Reading an antibody interface on a LysR-type protein

The binder covers a mostly helical surface, edged by loops and a short strand, on an HTH LysR-type domain-containing protein from Kozakia baliensis. The binder is an antibody Fv.

Target sequence: MDTRRLAAFIKVVDVGSVTRAASLLHIAQPALSQQMVALEGEFRQKLLIRSPRGVSLTPAGRALYHHAHIMLRQEAEARRSVSQPGLVVSGEVCVGLAPSSSATSLALPLLRKVRVSGVRTYGTKKVH

Starting design: VH: QVQLVQSGAEVKKPGASVKVSCKASGYDFLISPMHWVRQAPGQGLEWIGKIFPDLGYTHFNQKFEDRATLTVDRSTSTVYMELSSLRSEDTAVYYCAKQEYTALYYWGQGTTVTVSS VL: DIQMTQSPSSLSASVGDRVTITCRTSGNIGNNLAWYQQKPGKAPKLLIYNVNSLADAVPSRFSGSGSGTDYTLTISSLQPEDFATYYCQHREGETFTFGGGTKVEIK

Backbone model:
Amino acid sequence: MDTRRLAAFIKVVDVGSVTRAASLLHIAQPALSQQMVALEGEFRQKLLIRSPRGVSLTPAGRALYHHAHIMLRQEAEARRSVSQPGLVVSGEVCVGLAPSSSATSLALPLLRKVRVSGVRTYGTKKVH
Amino acid sequence: QVQLVQSGAEVKKPGASVKVSCKASGYDFLISPMHWVRQAPGQGLEWIGKIFPDLGYTHFNQKFEDRATLTVDRSTSTVYMELSSLRSEDTAVYYCAKQEYTALYYWGQGTTVTVSS
Amino acid sequence: DIQMTQSPSSLSASVGDRVTITCRTSGNIGNNLAWYQQKPGKAPKLLIYNVNSLADAVPSRFSGSGSGTDYTLTISSLQPEDFATYYCQHREGETFTFGGGTKVEIK
Repeated sequence: MDTRRLAAFIKVVDVGSVTRAASLLHIAQPALSQQMVALEGEFRQKLLIRSPRGVSLTPAGRALYHHAHIMLRQEAEARRSVSQPGLVVSGEVCVGLAPSSSATSLALPLLRKVRVSGVRTYGTKKVH
Repeated sequence: QVQLVQSGAEVKKPGASVKVSCKASGYDFLISPMHWVRQAPGQGLEWIGKIFPDLGYTHFNQKFEDRATLTVDRSTSTVYMELSSLRSEDTAVYYCAKQEYTALYYWGQGTTVTVSS
Repeated sequence: DIQMTQSPSSLSASVGDRVTITCRTSGNIGNNLAWYQQKPGKAPKLLIYNVNSLADAVPSRFSGSGSGTDYTLTISSLQPEDFATYYCQHREGETFTFGGGTKVEIK
């Protein structure tokens, strides 16, 4: 299981069409469809319900959808932390925020407010 | 906490355009599509369209396709809805809403747009 | 195109009543149906998604059911805070459509 395949899965669900999602991702539709089948094979569970009316999720698919969002959020956060070393570390901390479902966005705007003009270039601290 | 904060009320004349903003926080703005829904006084909910912020891809209710524009500013996590050639029947409260799964889970507070001569 | 009819358009009920609201479609919409509650001056709030899945923090007196062309929202014992307008909504492919609404009023 890789995060690119999870991102594709989320896109299929959110768009509501495998064909349209494939176009938006610049992937051939048979290839995207095969990636969805591969996910289903990995979990030994049907994840998608496909019909002429669109795409919806099985119970197992809803579970994967939820966790996929969490995993992709953490990947994006890790990439941001690495790209802005020395400052961003601030967030987790400091502020007691405990998003539950799909969400964590650090208080980077607050850290920018602490520094005058240009603070975002060096005003964030590493956290963790 | 997912939070959607919309711009303030607008008063416009027929034929003008209006641009309403929706600033998102508390989640990865790029992952989920943002929708716009309106409600005329005393009326039901009417879906306008959606935008995928990462790709800029939009899809609209056919009724609005020629007059509505959705755009995004990724640096501020903000979606904009612009409606042109306004008529009195465009008087409504306009909501942004974040899609989660196949439903609209989180909603902005609404923006009242009044179109009057 | 799939048409949706929500009924009744309004109803009067007392605290403690069992309330049932229906959403009927002209063709099968699968499991892409949701229910929303809206109080005057407020944004809608998701109650039920995927026909019968309860959204976070929604009281268990709310339930959804149905399949094919007939779907229901049930409030098992109406509470004072439940007087509101209720909307069904489906997704067909990329397009979202709302029902006409049902206003639940205090008797």

Structures and outcomes here come from predictions of the interface, not from measurements of affinity. Numbering runs sequentially along each chain. Residues marked heavy or light are the antibody's, and all others are the target's. Each candidate is compared with the parent, the best design so far, which stays in place unless a candidate outranks it.

1. What happens with heavy Gly26Ser, Ser32Tyr and Tyr101Ile plus light Arg91Lys? Heavy Gly26 has no lasting contact and heavy Ser32 grazes His69. Heavy Tyr101 lies against Val13, Leu57 and Arg62, while light Arg91 hydrogen-bonds to the backbone of Val13, Asp14 and Val55. The candidate ranks far worse, with no reliable pose. Replacing both well-connected residues is a plausible cause.

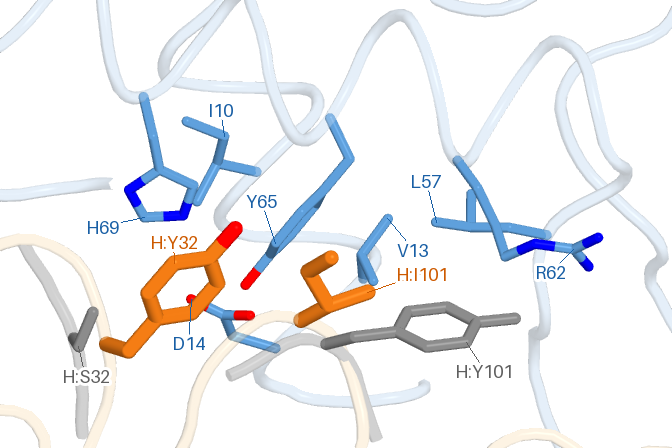
Heavy Tyr101Ile and Ser32Tyr near Val13, Leu57 and His69, with old side chains gray, new ones orange and target residues blue. Throughout, dashed lines are the polar contacts of just the one model drawn; the text follows the consensus of the predictions, so the two can differ.

2. How do heavy Asp28Tyr, Ser32Trp and Gln99Arg fare with light Glu92Trp? Heavy Asp28 and Ser32 only brush the target, heavy Gln99 bonds to the Asp14 backbone, and light Glu92 forms a salt bridge with Arg53. The set is predicted to be very damaging. Its placement is uncertain, but added bulk and the lost charge pair could both contribute.

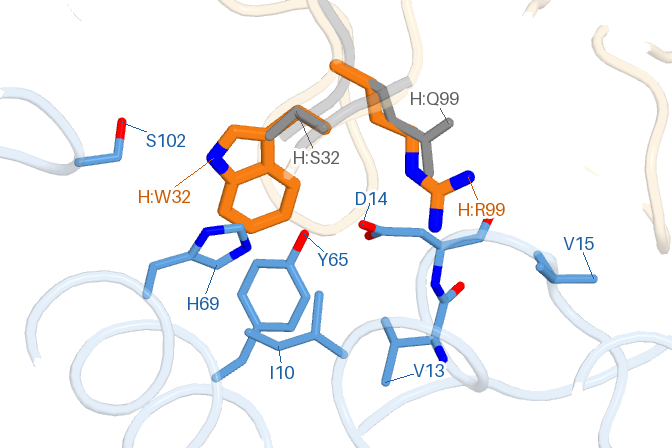
Heavy Gln99Arg and Ser32Trp near Asp14 and His69.

3. What if heavy Gln99Arg comes with heavy Leu55Gln instead? Heavy Leu55 rests on Leu24. The pair is predicted to be tolerated, ranking about level. Heavy Arg99 forms a salt bridge with Asp14, and heavy Gln55 bonds to His26 and the Leu24 backbone. However, the pose shifts and heavy Ile31 and Tyr101 lose contacts, perhaps cancelling the gains.

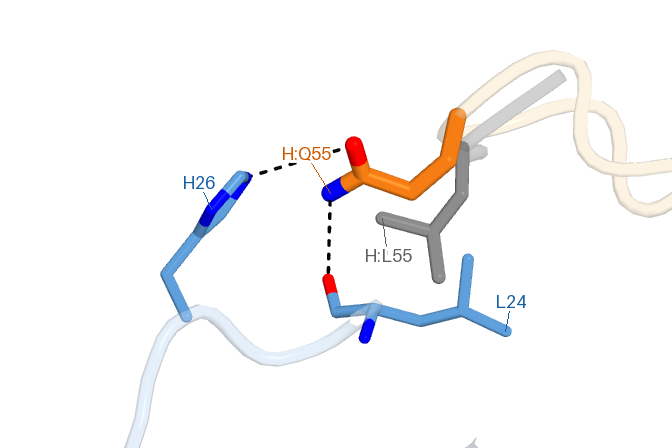
Heavy Leu55Gln beside Leu24 and His26.

4. What do heavy Lys50Tyr and Tyr101Trp do? Heavy Lys50 skims Asp14 and Val15, and heavy Tyr101 adds hydrogen bonds with Leu57 and Tyr65 to its packing. This candidate ranks worse and cannot be placed with confidence. Tryptophan lacks the tyrosine hydroxyl, and either new ring might crowd the interface.

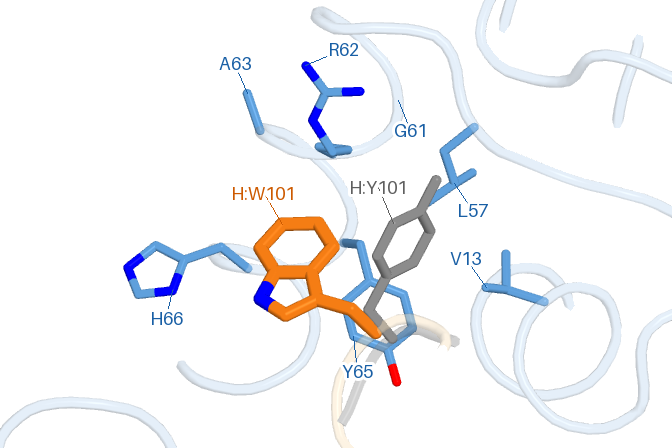
Heavy Tyr101Trp among Val13, Leu57, Arg62 and Tyr65.

5. Where do heavy Gly26Asn, Ile31Asn and Pro33Arg lead with light Gly93Phe? Heavy Ile31 contacts His69, heavy Pro33 contacts Asp14, and light Gly93 bonds backbone to backbone with Arg53. The prediction is severely damaging, without a dependable pose. Lost nonpolar packing or altered loop shapes may be responsible.

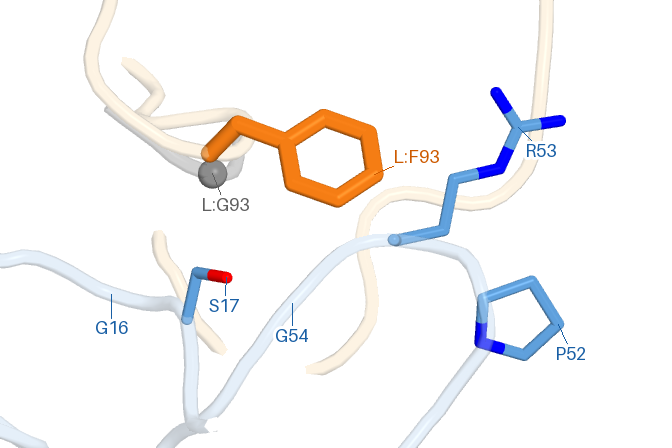
Light Gly93Phe near Pro52, Arg53 and Gly54.

6. What follows from light Asn31Thr and Glu92Asp? The old residues bond to Ser56 and pair with Arg53, respectively. The candidate ranks far better and becomes the parent. Both interactions survive. As the pose shifts, heavy Tyr57 bonds to Arg20 and light Asn32 to the Val55 backbone, while heavy Tyr101 trades some contacts. The shorter acid may let the loops seat better, though neither mutation is tested alone.

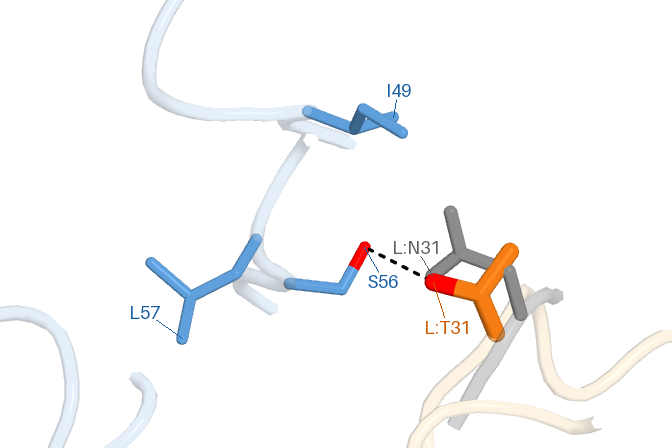
Light Asn31Thr beside Ser56 and Leu57.

7. How does heavy Phe52Trp do alongside light Asn28Tyr? Heavy Phe52 sits on Lys11, Asp14 and Val15, whereas light Asn28 now hardly reaches Arg53. They are predicted to be strongly damaging. No trustworthy pose emerges, so crowding by the larger rings is only a guess.

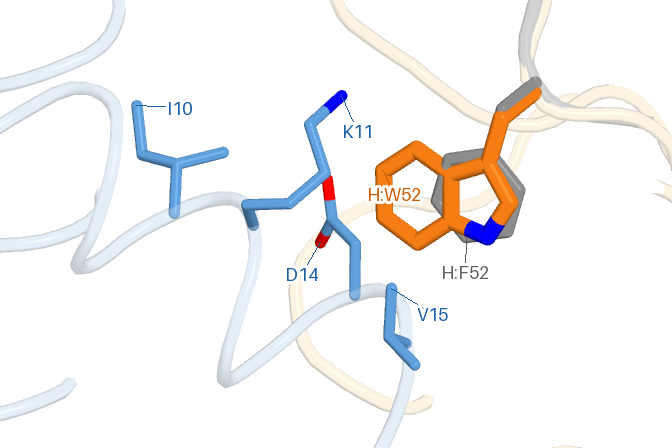
Heavy Phe52Trp near Lys11, Asp14 and Val15.

8. What about acids, through heavy Phe52Asp and light Arg91Glu? Both old residues meet the target around Asp14. The result ranks far worse, with its position unresolved. The new acids could repel Asp14, and glutamate cannot donate hydrogen bonds to backbone carbonyls as arginine does.

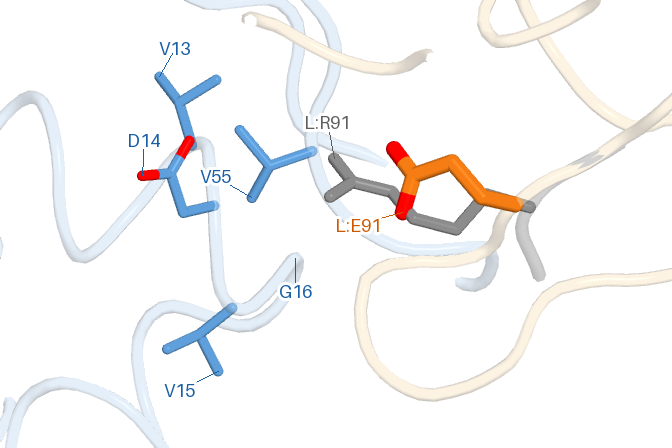
Light Arg91Glu near Val13, Asp14 and Val55.

9. What comes of heavy Gly26Phe with light Ser53Leu? The glycine has no regular partner, and the serine touches and hydrogen-bonds to Arg62. Both are predicted to be tolerated, leaving the ranking about unchanged. Heavy Phe26 finds no partner either, and light Leu53 still leans on Arg62, suggesting that the serine's bond is dispensable.

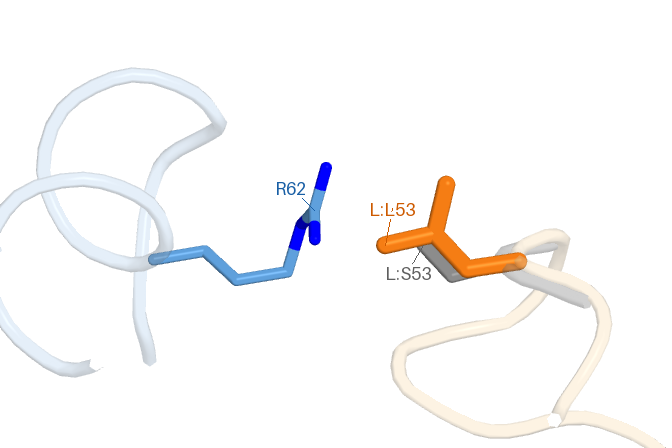
Light Ser53Leu beside Arg62.

10. How do heavy Asp28Phe and Ile31Leu compare? The aspartate just brushes Ala76, and the isoleucine rests on His69. This pair is predicted to be advantageous and is carried forward. In a shifted pose, heavy Phe28 covers Leu72, Arg73 and Ala76, while heavy Leu31 reaches Ile10 and Leu72 as well as His69. Burying more nonpolar helix surface probably explains the gain.

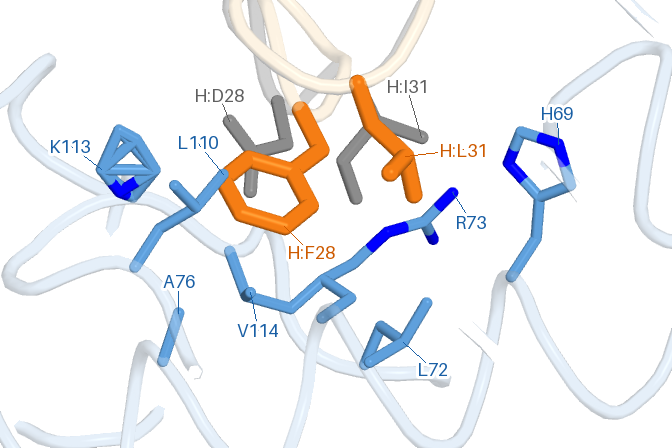
Heavy Asp28Phe and Ile31Leu along His69, Leu72, Arg73 and Ala76.

11. What is the effect of heavy Phe28Arg and Leu30Ile? The phenylalanine covers that helical patch, and the leucine makes no lasting contact. The candidate ranks far worse and has no convincing pose. Arginine would replace aromatic packing with a positive charge beside Arg73, a likely mismatch.

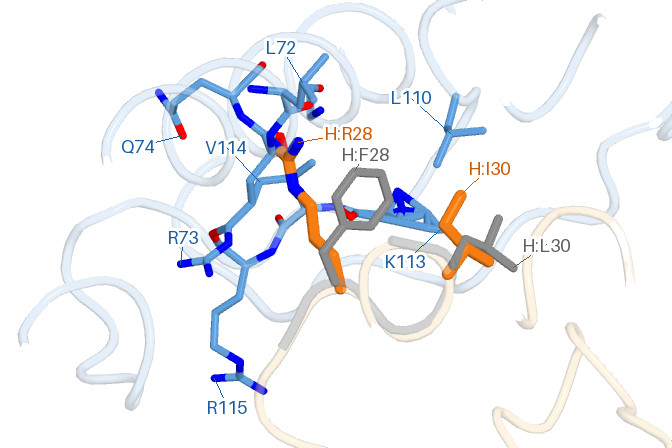
Heavy Phe28Arg and Leu30Ile near Leu72 and Arg73.

12. And heavy Phe28Asn with light Thr31Asn, Asp92Glu and Thr95Ser? Besides heavy Phe28 on the helix, light Thr31 now grazes Ser56, light Asp92 pairs with Arg53, and light Thr95 has no steady partner. The combination is predicted to be highly damaging, its pose uncertain. Removing the ring while reversing candidate 6 probably undoes earlier gains.

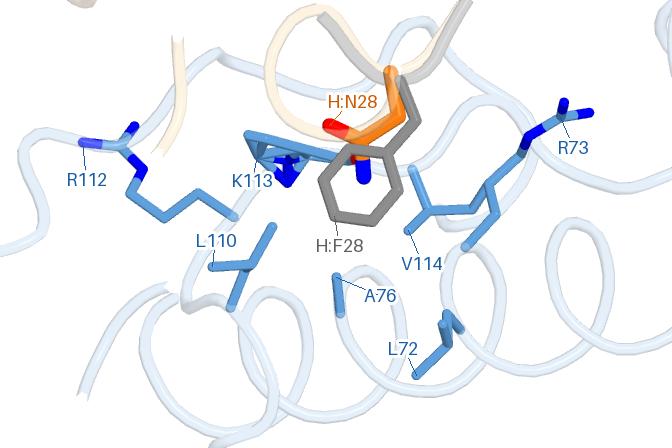
Heavy Phe28Asn near Leu72, Arg73 and Ala76.

13. What do heavy Tyr101Arg and light Tyr49Glu bring? Heavy Tyr101 nestles among Val13, Leu57, Arg62 and Tyr65, while light Tyr49 stays clear of the target. They rank far worse. The pose shifts, heavy Arg101 merely skims Val55, and light Glu49 gains nothing. Vacating the aromatic site is the likeliest cost.

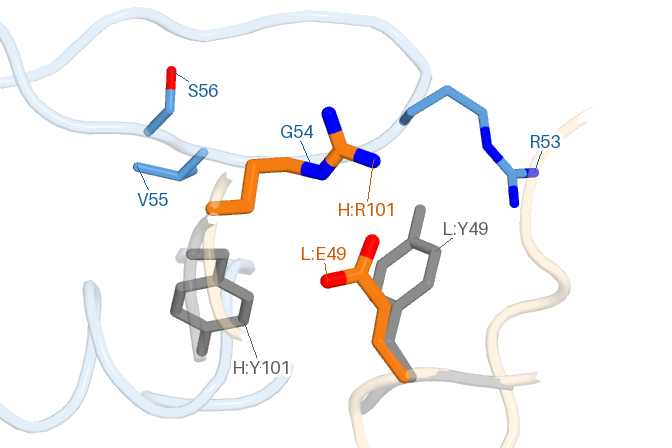
Heavy Tyr101Arg and light Tyr49Glu, with Arg53, Val55 and Ser56.

14. How does heavy Phe52Trp fare with heavy Phe29Leu, Tyr105Arg and Tyr106Gln? Only heavy Phe52 consistently touches the target, at Lys11, Asp14 and Val15. A very damaging result is predicted, in a different pose. Heavy Trp52 keeps those partners and adds Leu24, so its contacts do not explain the drop. The other replaced rings may support the loops.

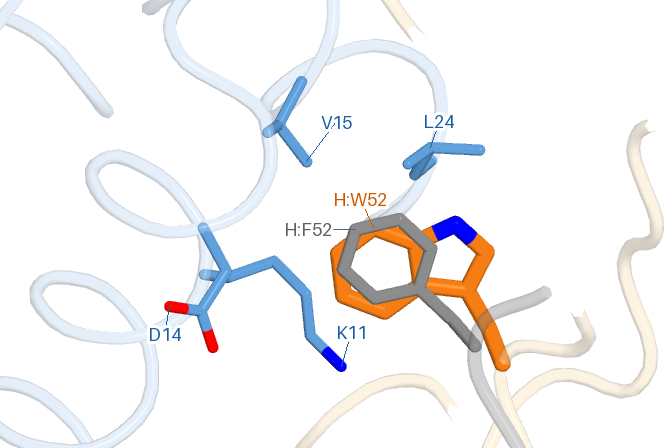
Heavy Phe52Trp against Lys11, Asp14, Val15 and Leu24.

15. What happens when heavy Gly26Ile joins heavy Lys50Tyr? The glycine is still unengaged, but the lysine now bonds to the Val15 backbone. This candidate ranks far worse and docks differently. Heavy Ile26 grazes Arg73 and Val116, and heavy Tyr50 has no lasting contact. Since heavy position 26 accepted phenylalanine, losing the lysine is the stronger suspect.

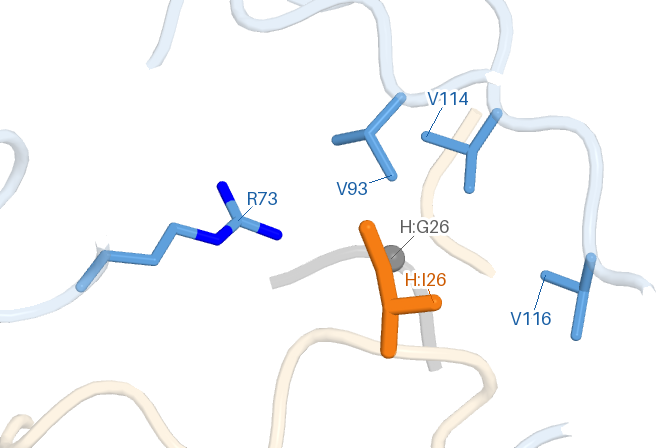
Heavy Gly26Ile near Arg73 and Val116.

16. What about heavy Tyr27His with light Arg91Lys? The tyrosine has no regular target contact, while the arginine bonds to the backbone of Val13, Asp14 and Val55. The pair is predicted to be sharply damaging. Light Lys91 holds only Val13, and the shifted pose costs heavy Phe28 and Tyr101 some packing. Lysine's amine apparently cannot span what arginine's broad guanidinium group does.

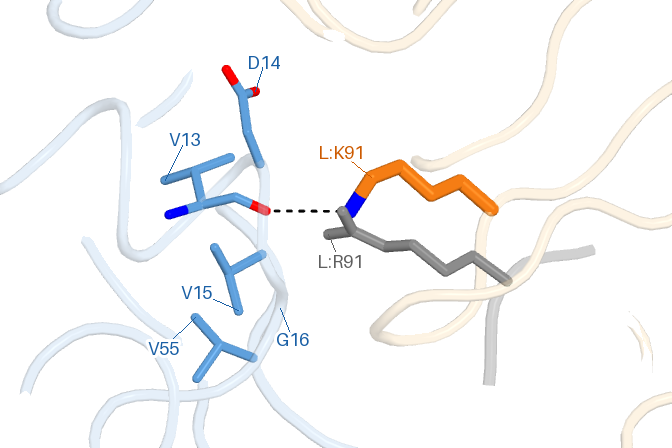
Light Arg91Lys near Val13, Asp14 and Val55.

17. How do heavy Phe52His, Leu55Asp and Glu100Tyr work with light Gly93Arg? Heavy Phe52 and Leu55 both touch Lys11, heavy Glu100 brushes Tyr65, and light Gly93 bonds to the Arg53 backbone. The candidate ranks better and is kept. With a shift in pose, heavy His52 hydrogen-bonds to Lys11 while still covering Asp14 and Val15, and heavy Asp55 forms a salt bridge with Lys11. Heavy Tyr100 lies against Tyr65 and bonds to His66. Light Arg93 keeps the backbone bond and adds another to Pro52. Polar partners plausibly suit Lys11, but no single mutation can take the credit.

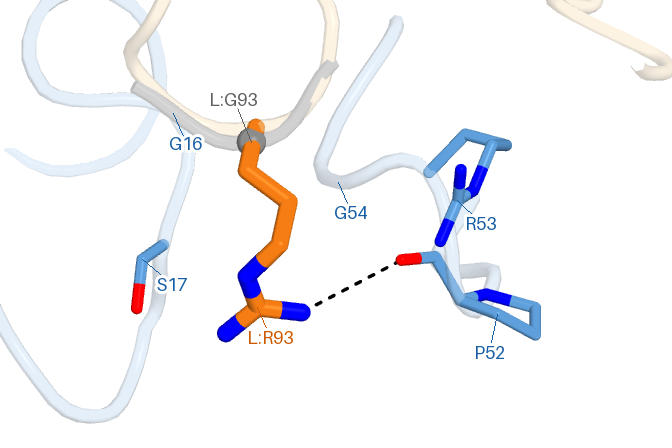
Light Gly93Arg beside Pro52 and Arg53.

Candidate 17, which also carries the mutations of candidates 6 and 10, is the best overall. It ranks far better than the start and has a confidently predicted interface.

Final design: VH: QVQLVQSGAEVKKPGASVKVSCKASGYFFLLSPMHWVRQAPGQGLEWIGKIHPDDGYTHFNQKFEDRATLTVDRSTSTVYMELSSLRSEDTAVYYCAKQYYTALYYWGQGTTVTVSS VL: DIQMTQSPSSLSASVGDRVTITCRTSGNIGTNLAWYQQKPGKAPKLLIYNVNSLADAVPSRFSGSGSGTDYTLTISSLQPEDFATYYCQHRDRETFTFGGGTKVEIK

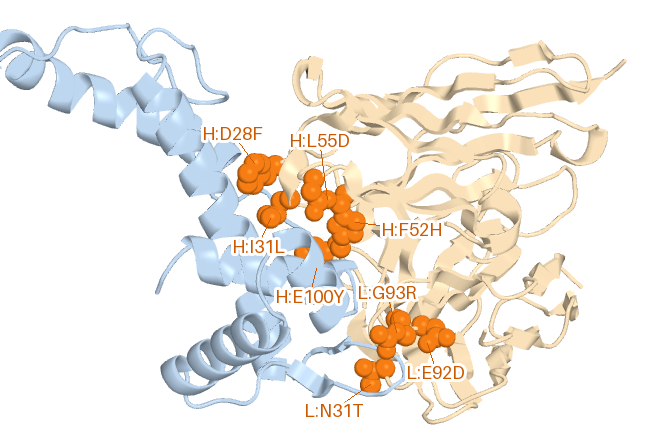
The final complex, with the target pale blue, the binder pale orange and side chains that differ from the start as orange spheres.

What does this target want from a binder? The predictions favor tyrosine at heavy 101, among Val13, Leu57, Arg62 and Tyr65, and hydrogen-bond donors for the backbone around Asp14, especially light Arg91 and heavy Lys50. They favor nonpolar side chains at heavy 28 and 31 over the Leu72 patch, and another tyrosine at heavy 100.

Around the target's positive charges, the favored design places heavy His52, Asp54 and Asp55 at Lys11, light Asp92 at Arg53, and light Glu94 and heavy Tyr57 at Arg20. Light Arg93 holds the backbone of Pro52 and Arg53.

The predictions argue against replacing heavy Tyr101, heavy Lys50 or light Arg91, putting tryptophan or aspartate at heavy 52, or making heavy 28 polar again. Every mutation was tried in combination, so these preferences for individual positions remain inferences.